# Refining a minibinder against the phosphatase YbhA

The target was the pyridoxal phosphate phosphatase YbhA from Bacillota: MYRMVVTDLDGTLLNNKKQVSEANVKAIQNLKDQNITFVMATGRSDVMTRAYTKQLKNVDIVIGCDGAVIRNIRTGEILCENHLRSETCHTTFEICKKYGLQYYVFAKDELVSDDPQNERFLIHQKFNQTVEEDEEIPMQIVDDLNEYVNDHIIYKIVVSHNDTSYLDKVAEVIKKETDADAIRSGKKVLAVKARGVSKAEAIKKLAQKLGILIKDIIAFGDEVNDIEMLTLVGLGIAMENADDVVKEAADQIAGRNDQDGVGKELEKIFGNAGK

The starting design was a minibinder of 94 residues: EDDDDDDDDDDDDRRRMREAMRQRFMDELMEQAEEMGLDEKDRRELEKELMELFEMLMKYFDDDDEDGGDGFNDPDYIEYLLENFMRKWARKFR

Predicted structure:
Amino acid sequence: MYRMVVTDLDGTLLNNKKQVSEANVKAIQNLKDQNITFVMATGRSDVMTRAYTKQLKNVDIVIGCDGAVIRNIRTGEILCENHLRSETCHTTFEICKKYGLQYYVFAKDELVSDDPQNERFLIHQKFNQTVEEDEEIPMQIVDDLNEYVNDHIIYKIVVSHNDTSYLDKVAEVIKKETDADAIRSGKKVLAVKARGVSKAEAIKKLAQKLGILIKDIIAFGDEVNDIEMLTLVGLGIAMENADDVVKEAADQIAGRNDQDGVGKELEKIFGNAGK
Amino acid sequence: EDDDDDDDDDDDDRRRMREAMRQRFMDELMEQAEEMGLDEKDRRELEKELMELFEMLMKYFDDDDEDGGDGFNDPDYIEYLLENFMRKWARKFR
Repeated sequence: MYRMVVTDLDGTLLNNKKQVSEANVKAIQNLKDQNITFVMATGRSDVMTRAYTKQLKNVDIVIGCDGAVIRNIRTGEILCENHLRSETCHTTFEICKKYGLQYYVFAKDELVSDDPQNERFLIHQKFNQTVEEDEEIPMQIVDDLNEYVNDHIIYKIVVSHNDTSYLDKVAEVIKKETDADAIRSGKKVLAVKARGVSKAEAIKKLAQKLGILIKDIIAFGDEVNDIEMLTLVGLGIAMENADDVVKEAADQIAGRNDQDGVGKELEKIFGNAGK
Repeated sequence: EDDDDDDDDDDDDRRRMREAMRQRFMDELMEQAEEMGLDEKDRRELEKELMELFEMLMKYFDDDDEDGGDGFNDPDYIEYLLENFMRKWARKFR
């Protein structure tokens, strides 16, 4: 019997208005009645999920920063983490400056930049102006990220450039000169994280900690970086809106993210108890 | 017709859609701001801030970013964000 459901956020649980639909909320709430654990797994820091976890009162555990941290968001407890070394951050920042790339970091409890003109960071500041205070992303601008990372835990460096021609080159330089991985997390964005960090590895660690067998886990996803997670678990489900390569890797295909695909699939799986 | 390249027609259509979206959203939002009783100075500042937010969101409209820095490829979401921004901004003047 399935005991845990893991879902990606963007393109999977969230509709195109970046909201969890009422149907999805109801389906997820019903999992609690069946003692099934529901977990979000996201590239976002868990501190960026407050609007959604406010909606989803039975979600206690978030796998954030692509698996670099697993946190109980109700208690604050870090269940598992794999963070960047400060020396790795320093070298990464130096490389980014050499190639003219912007960067900011996902720290333990906040997003941090030392560049108030970083467009990717500014979008989060603007987002905070569109939500209630208890939904805001904690963030600050500091004088020098090199100094900041000496005394703070860093899960991810977000690297960006509007001209994408350098991103793959810079990713290879970072991988050669540090102990980090550097992976495209968007057309104009690299995610720099500790080597070995992935949603799939985080699911393994969480499952072991909770005494849940991998075969008893369902996962939903829609992106290429979800493939490892979808092939790991007992039932990997791709969203209809996913690319073909993701659908081909999955065991099943759910409906679209903007048509309650997660919730409808959960009703099929857990509402069909009689046969 | 030296264009097997439908991209030129698609780019023009997207530009027209974005311009129409901008006009509609700003007209509707500035009408709402007037109904809220904002004076001319405050309406000008709000319009400037809304335009800046709109242009920033449109810059990343088709961008793909799993870190939460994009995903503005739905006009209804953009309108939702602009409406929320205006409501929160306007509360400061009541």

In the starting model, the binder's second and third helices lay against a largely helical stretch of the target, from E119 to E136. The acidic loop between them reached toward target residues R120, S185 to V189 and E223. All structures and binding outcomes here came from computational prediction, and none was measured.

Each mutant was made from the baseline, meaning the best design up to that point, and compared with it.

## Helix 2 and the start of the loop

Y60->A with E66->P was flagged as probably binding more loosely than the baseline. Binder Y60 had rested against target R120 and I123, whereas alanine only grazed I123. Proline gave up binder E66's hydrogen bonds to target S185 and N225, and binder D67 came away from target F106. Either change could have been responsible, and neither was kept.

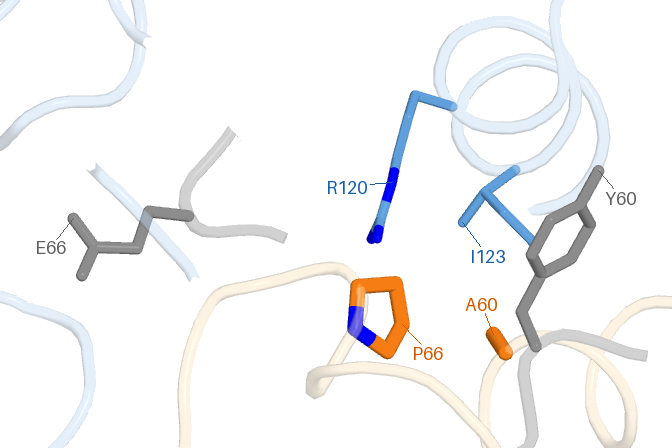
Y60->A and E66->P near target R120 and I123, with the old binder laid onto the new pose, old side chains in gray, new ones in orange and target residues in blue. Only one of the repeated predictions is pictured each time, with dashes for its possible hydrogen bonds; the text counts only contacts that most of the models share.

Y60->E alone appeared to impair predicted binding severely and was dropped. The mutant could not be placed reliably, so its contacts were uncertain. A charged glutamate was presumably a poor substitute for an aromatic ring covering target I123, even with the positive R120 nearby.

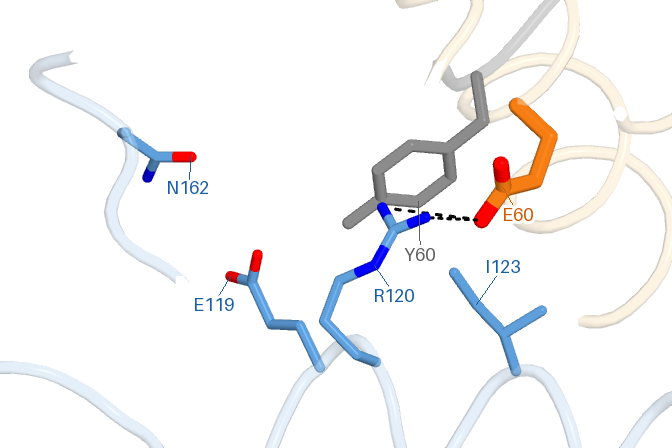
Y60->E with target E119, R120 and I123.

D63->N with E66->D was predicted to reduce affinity relative to the baseline. Neutral asparagine lost binder D63's salt bridge to target R120. At binder position 66, the shorter aspartate only brushed target S185 and G186, without the former hydrogen bonds. Both changes looked conservative, yet each removed interactions, and the pair was discarded.

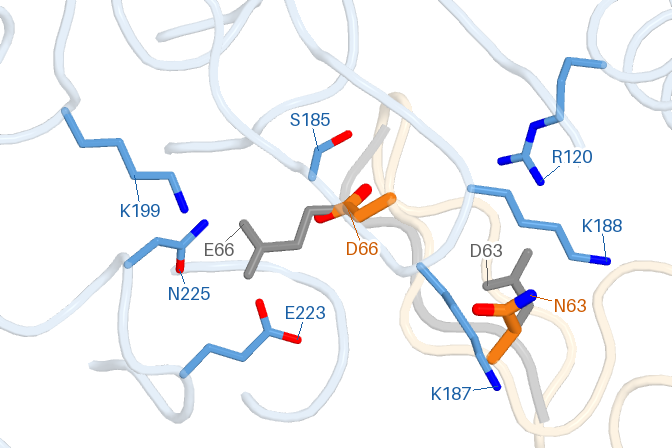
D63->N and E66->D among target R120, S185, K188, E223 and N225.

## Helix 3 and the loop

Following F85->N, modelled binding was greatly reduced, so the phenylalanine stayed. Binder F85 had lain against target Q129, while the mutant had no dependable placement. The small polar amide may have failed to replace the ring's broad surface, and asparagine also tends to destabilize helices.

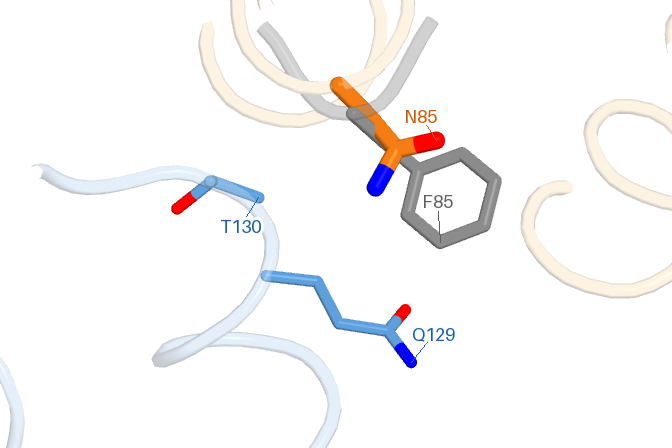
F85->N beside target Q129 and T130.

D63->E with D76->W was flagged as probably looser than the baseline. The longer glutamate formed salt bridges to both target R120 and K188, but binder D65 lost contact with target V189. Tryptophan scarcely reached target K17, against which binder D76 had sat. An added salt bridge thus did not guarantee a gain, and both changes were left behind.

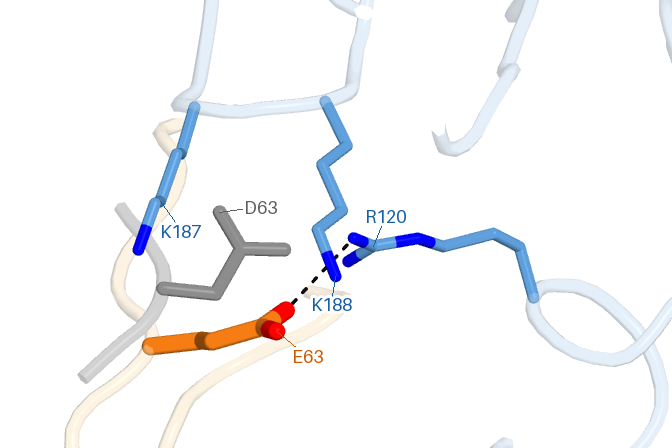
D63->E with target R120, K187 and K188.

## The middle of helix 2

M56->L appeared to improve predicted binding and entered the baseline. Methionine had touched target L122, I123 and K126, while leucine kept L122 and I123 and exchanged K126 for E119. Its branched, less flexible side chain may have fitted this hydrophobic patch more snugly. Binder E66 also no longer sat close to the like charge of target D66.

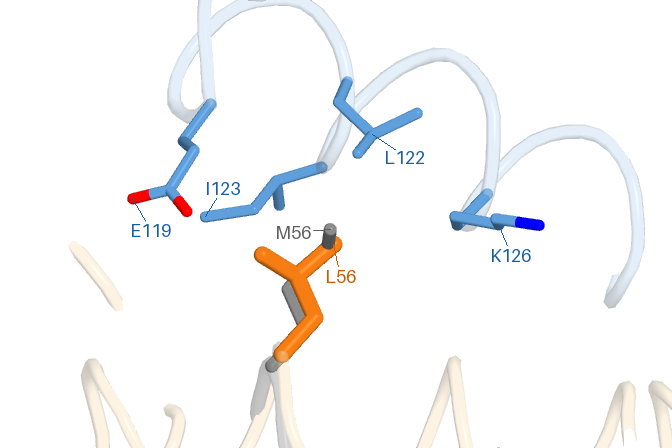
M56->L against target E119, L122, I123 and K126.

L57->Y with N73->E was predicted to enhance affinity over that baseline, and both were carried forward. Neither original residue had made steady contact. Afterward, binder Y57 just reached target K126 and T130, and binder E73 still had no lasting partner, so the direct contacts explained little. The benefit may have been indirect, since binder D70 gained a salt bridge to target R120.

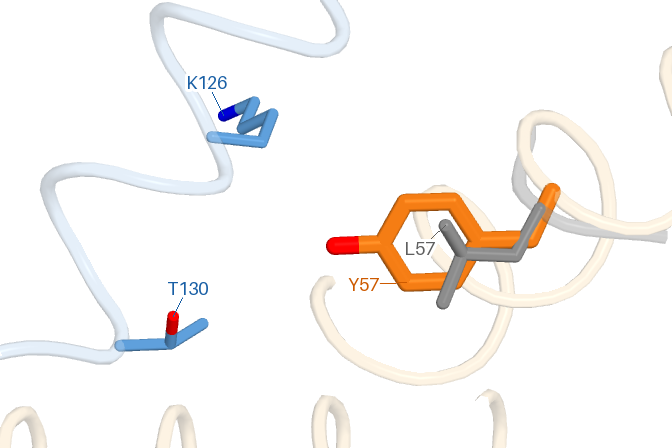
L57->Y near target K126 and T130.

## The center of the acidic loop

Following D65->Y with E66->P, computed binding was reduced, and the baseline stood. The binder shifted on the target. Its residue 65 traded contact with target V189 for a backbone hydrogen bond with R120, and its residue 66 moved from target S185 and E223 to R120, I123 and H124. These new contacts apparently did not make up for the old ones.

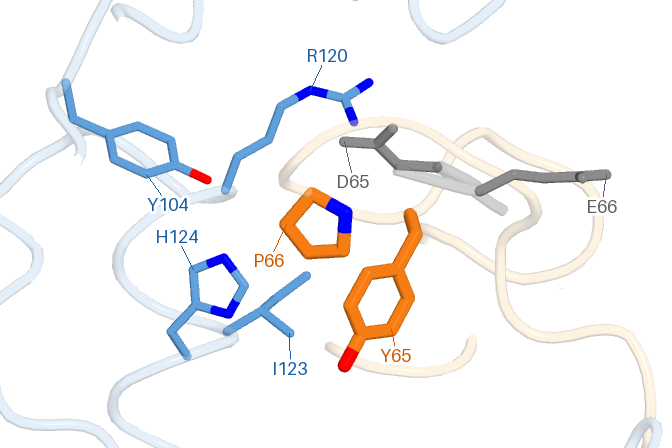
D65->Y and E66->P near target Y104, R120, I123 and H124, with the old binder laid onto the new pose.

R15->K with E66->P was flagged as probably tighter than the baseline, and both were adopted. Binder position 15, in helix 1, made no steady target contact before or after. Proline lost the backbone hydrogen bond to target S185 but stayed against target E223, now without a repelling charge. Binder G68 and D70 gained hydrogen bonds to target H124 and Y104, respectively.

Charge relief and a stiffer loop were plausible reasons, although proline was never tested alone. Its earlier appearances in mutants predicted to be weaker suggested that the accompanying changes mattered.

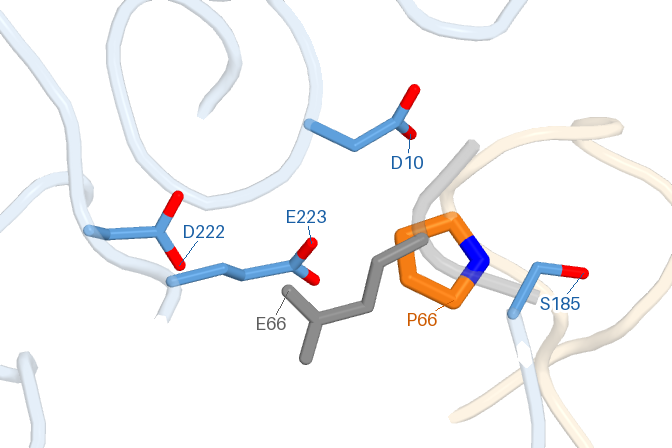
E66->P with target D10, S185, D222 and E223.

D65->Y, now made alone, appeared to impair modelled binding severely and was rejected. In this baseline, binder D65 hydrogen-bonded to target S185 and nestled against V189. Tyrosine made only glancing contacts, and binder D67 lost its backbone hydrogen bond to target R44. The ring was probably too bulky for this arrangement of the loop.

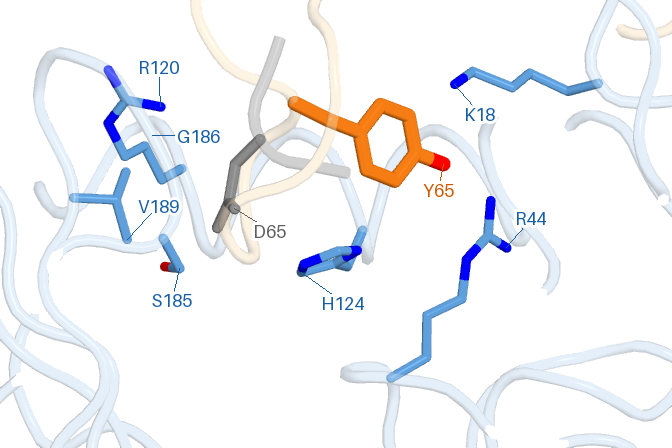
D65->Y among target K18, R44, R120, S185 and V189.

D65->Y with D67->F was predicted to reduce affinity sharply compared with the baseline, and neither was retained. Tyrosine again made little contact. Phenylalanine leaned on target R44 and M48 but lacked the aspartate's backbone bond to R44. The pose shifted, and the loop's hydrogen bonds to target H124 and Y104 disappeared.

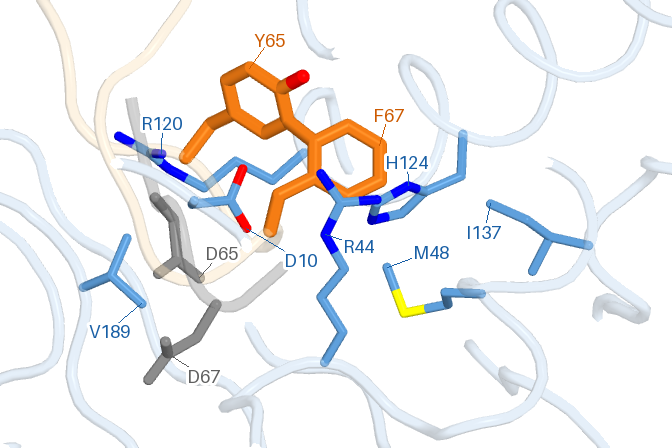
D65->Y and D67->F near target R44, M48, R120 and V189, with the old binder laid onto the new pose.

Following E1->S with D67->F, predicted binding was greatly reduced, and the pair was set aside. Binder position 1 had no steady target contact in either form. Phenylalanine found a broad surface on target R44, M48, H124, F127 and I137, but the binder moved. Its D63 lost the salt bridge to target R120, and its D65 lost the hydrogen bond to target S185. The new hydrophobic contact seemed to come at the expense of the loop's polar network.

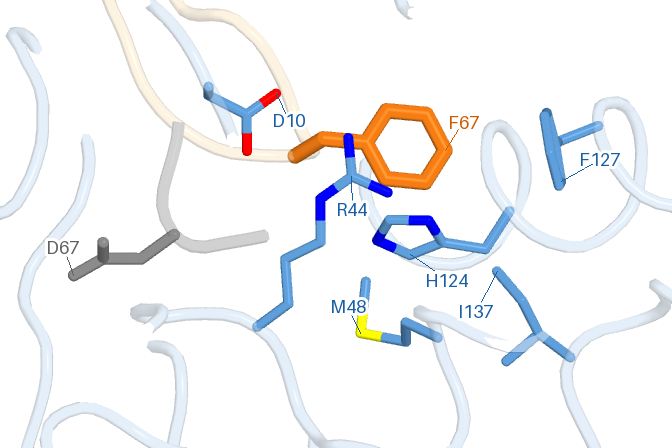
D67->F among target R44, M48, H124, F127 and I137, with the old binder laid onto the new pose.

## The flanks of the loop

E1->S with D64->N was flagged as probably indistinguishable from the baseline, which was kept. Asparagine gave up binder D64's salt bridge to target K18, and binder D70 lost its hydrogen bond to target Y104, so neither interaction seemed essential. Because E1->S was tolerated here, D67->F was the likelier cause of the previous mutant's decline.

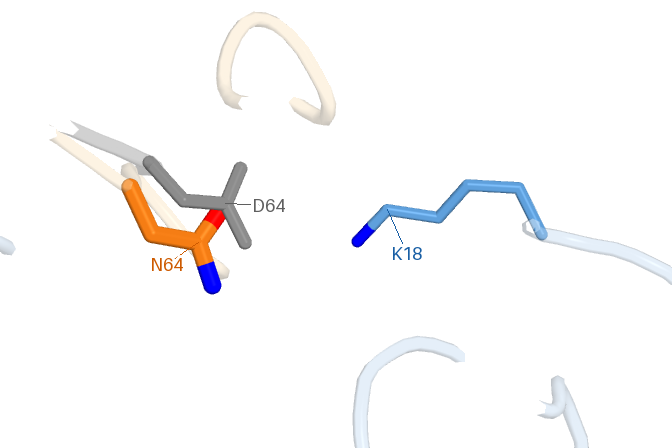
D64->N beside target K18.

D63->E with E73->R appeared to impair computed binding and was not adopted. Glutamate again bridged to target R120 and K188, and arginine gained a contact with target N16. However, binder D63's backbone hydrogen bond with target R120 vanished, as did the loop's bonds to target S185 and H124. Both mutants carrying D63->E fared worse, hinting that the extra length disturbed the loop, though neither isolated that change.

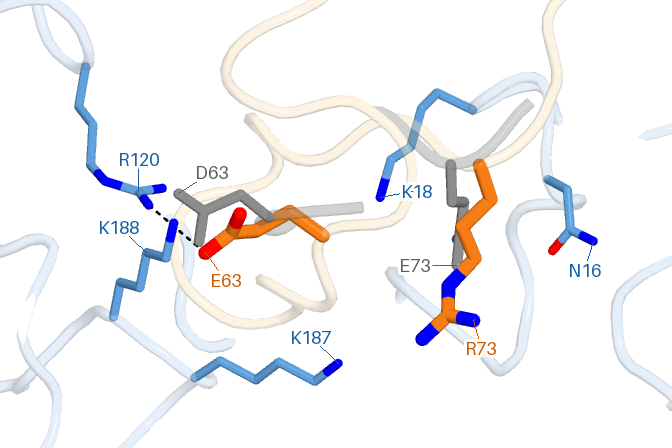
D63->E and E73->R with target N16, K18, R120 and K188.

## The whole interface

The best design carried R15->K, M56->L, L57->Y, E66->P and N73->E: EDDDDDDDDDDDDRKRMREAMRQRFMDELMEQAEEMGLDEKDRRELEKELMELFELYMKYFDDDDPDGGDGFEDPDYIEYLLENFMRKWARKFR

It was predicted to bind far better than the starting design, and its interface was modelled with confidence.

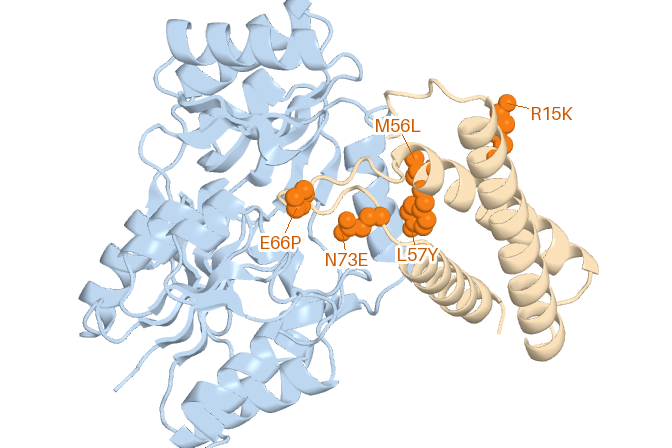
The final complex, with the target in pale blue, the binder in pale orange and side chains that differ from the start as orange spheres.

On the binder's helices, the predictions favored leucine at 56 against target L122 and I123, tyrosine at 60 over target R120 and I123, and phenylalanine at 85 against target Q129. Single changes supported each preference, whereas binder K15, Y57, P66 and E73 were favored only within pairs. Binder K88 and R91 supplied salt bridges to target E136 and E132 but were never varied.

In the binder's loop, the predictions favored short aspartates at 63, 65 and 67, engaging target R120, S185 and the R44 backbone, respectively. Alongside them, binder D70 paired with target R120, and an uncharged proline at 66 sat beside target E223. The changes they most clearly disfavored were replacing the aromatic rings at binder positions 60 and 85 with smaller polar groups, and putting bulky rings at 65 or, probably, 67.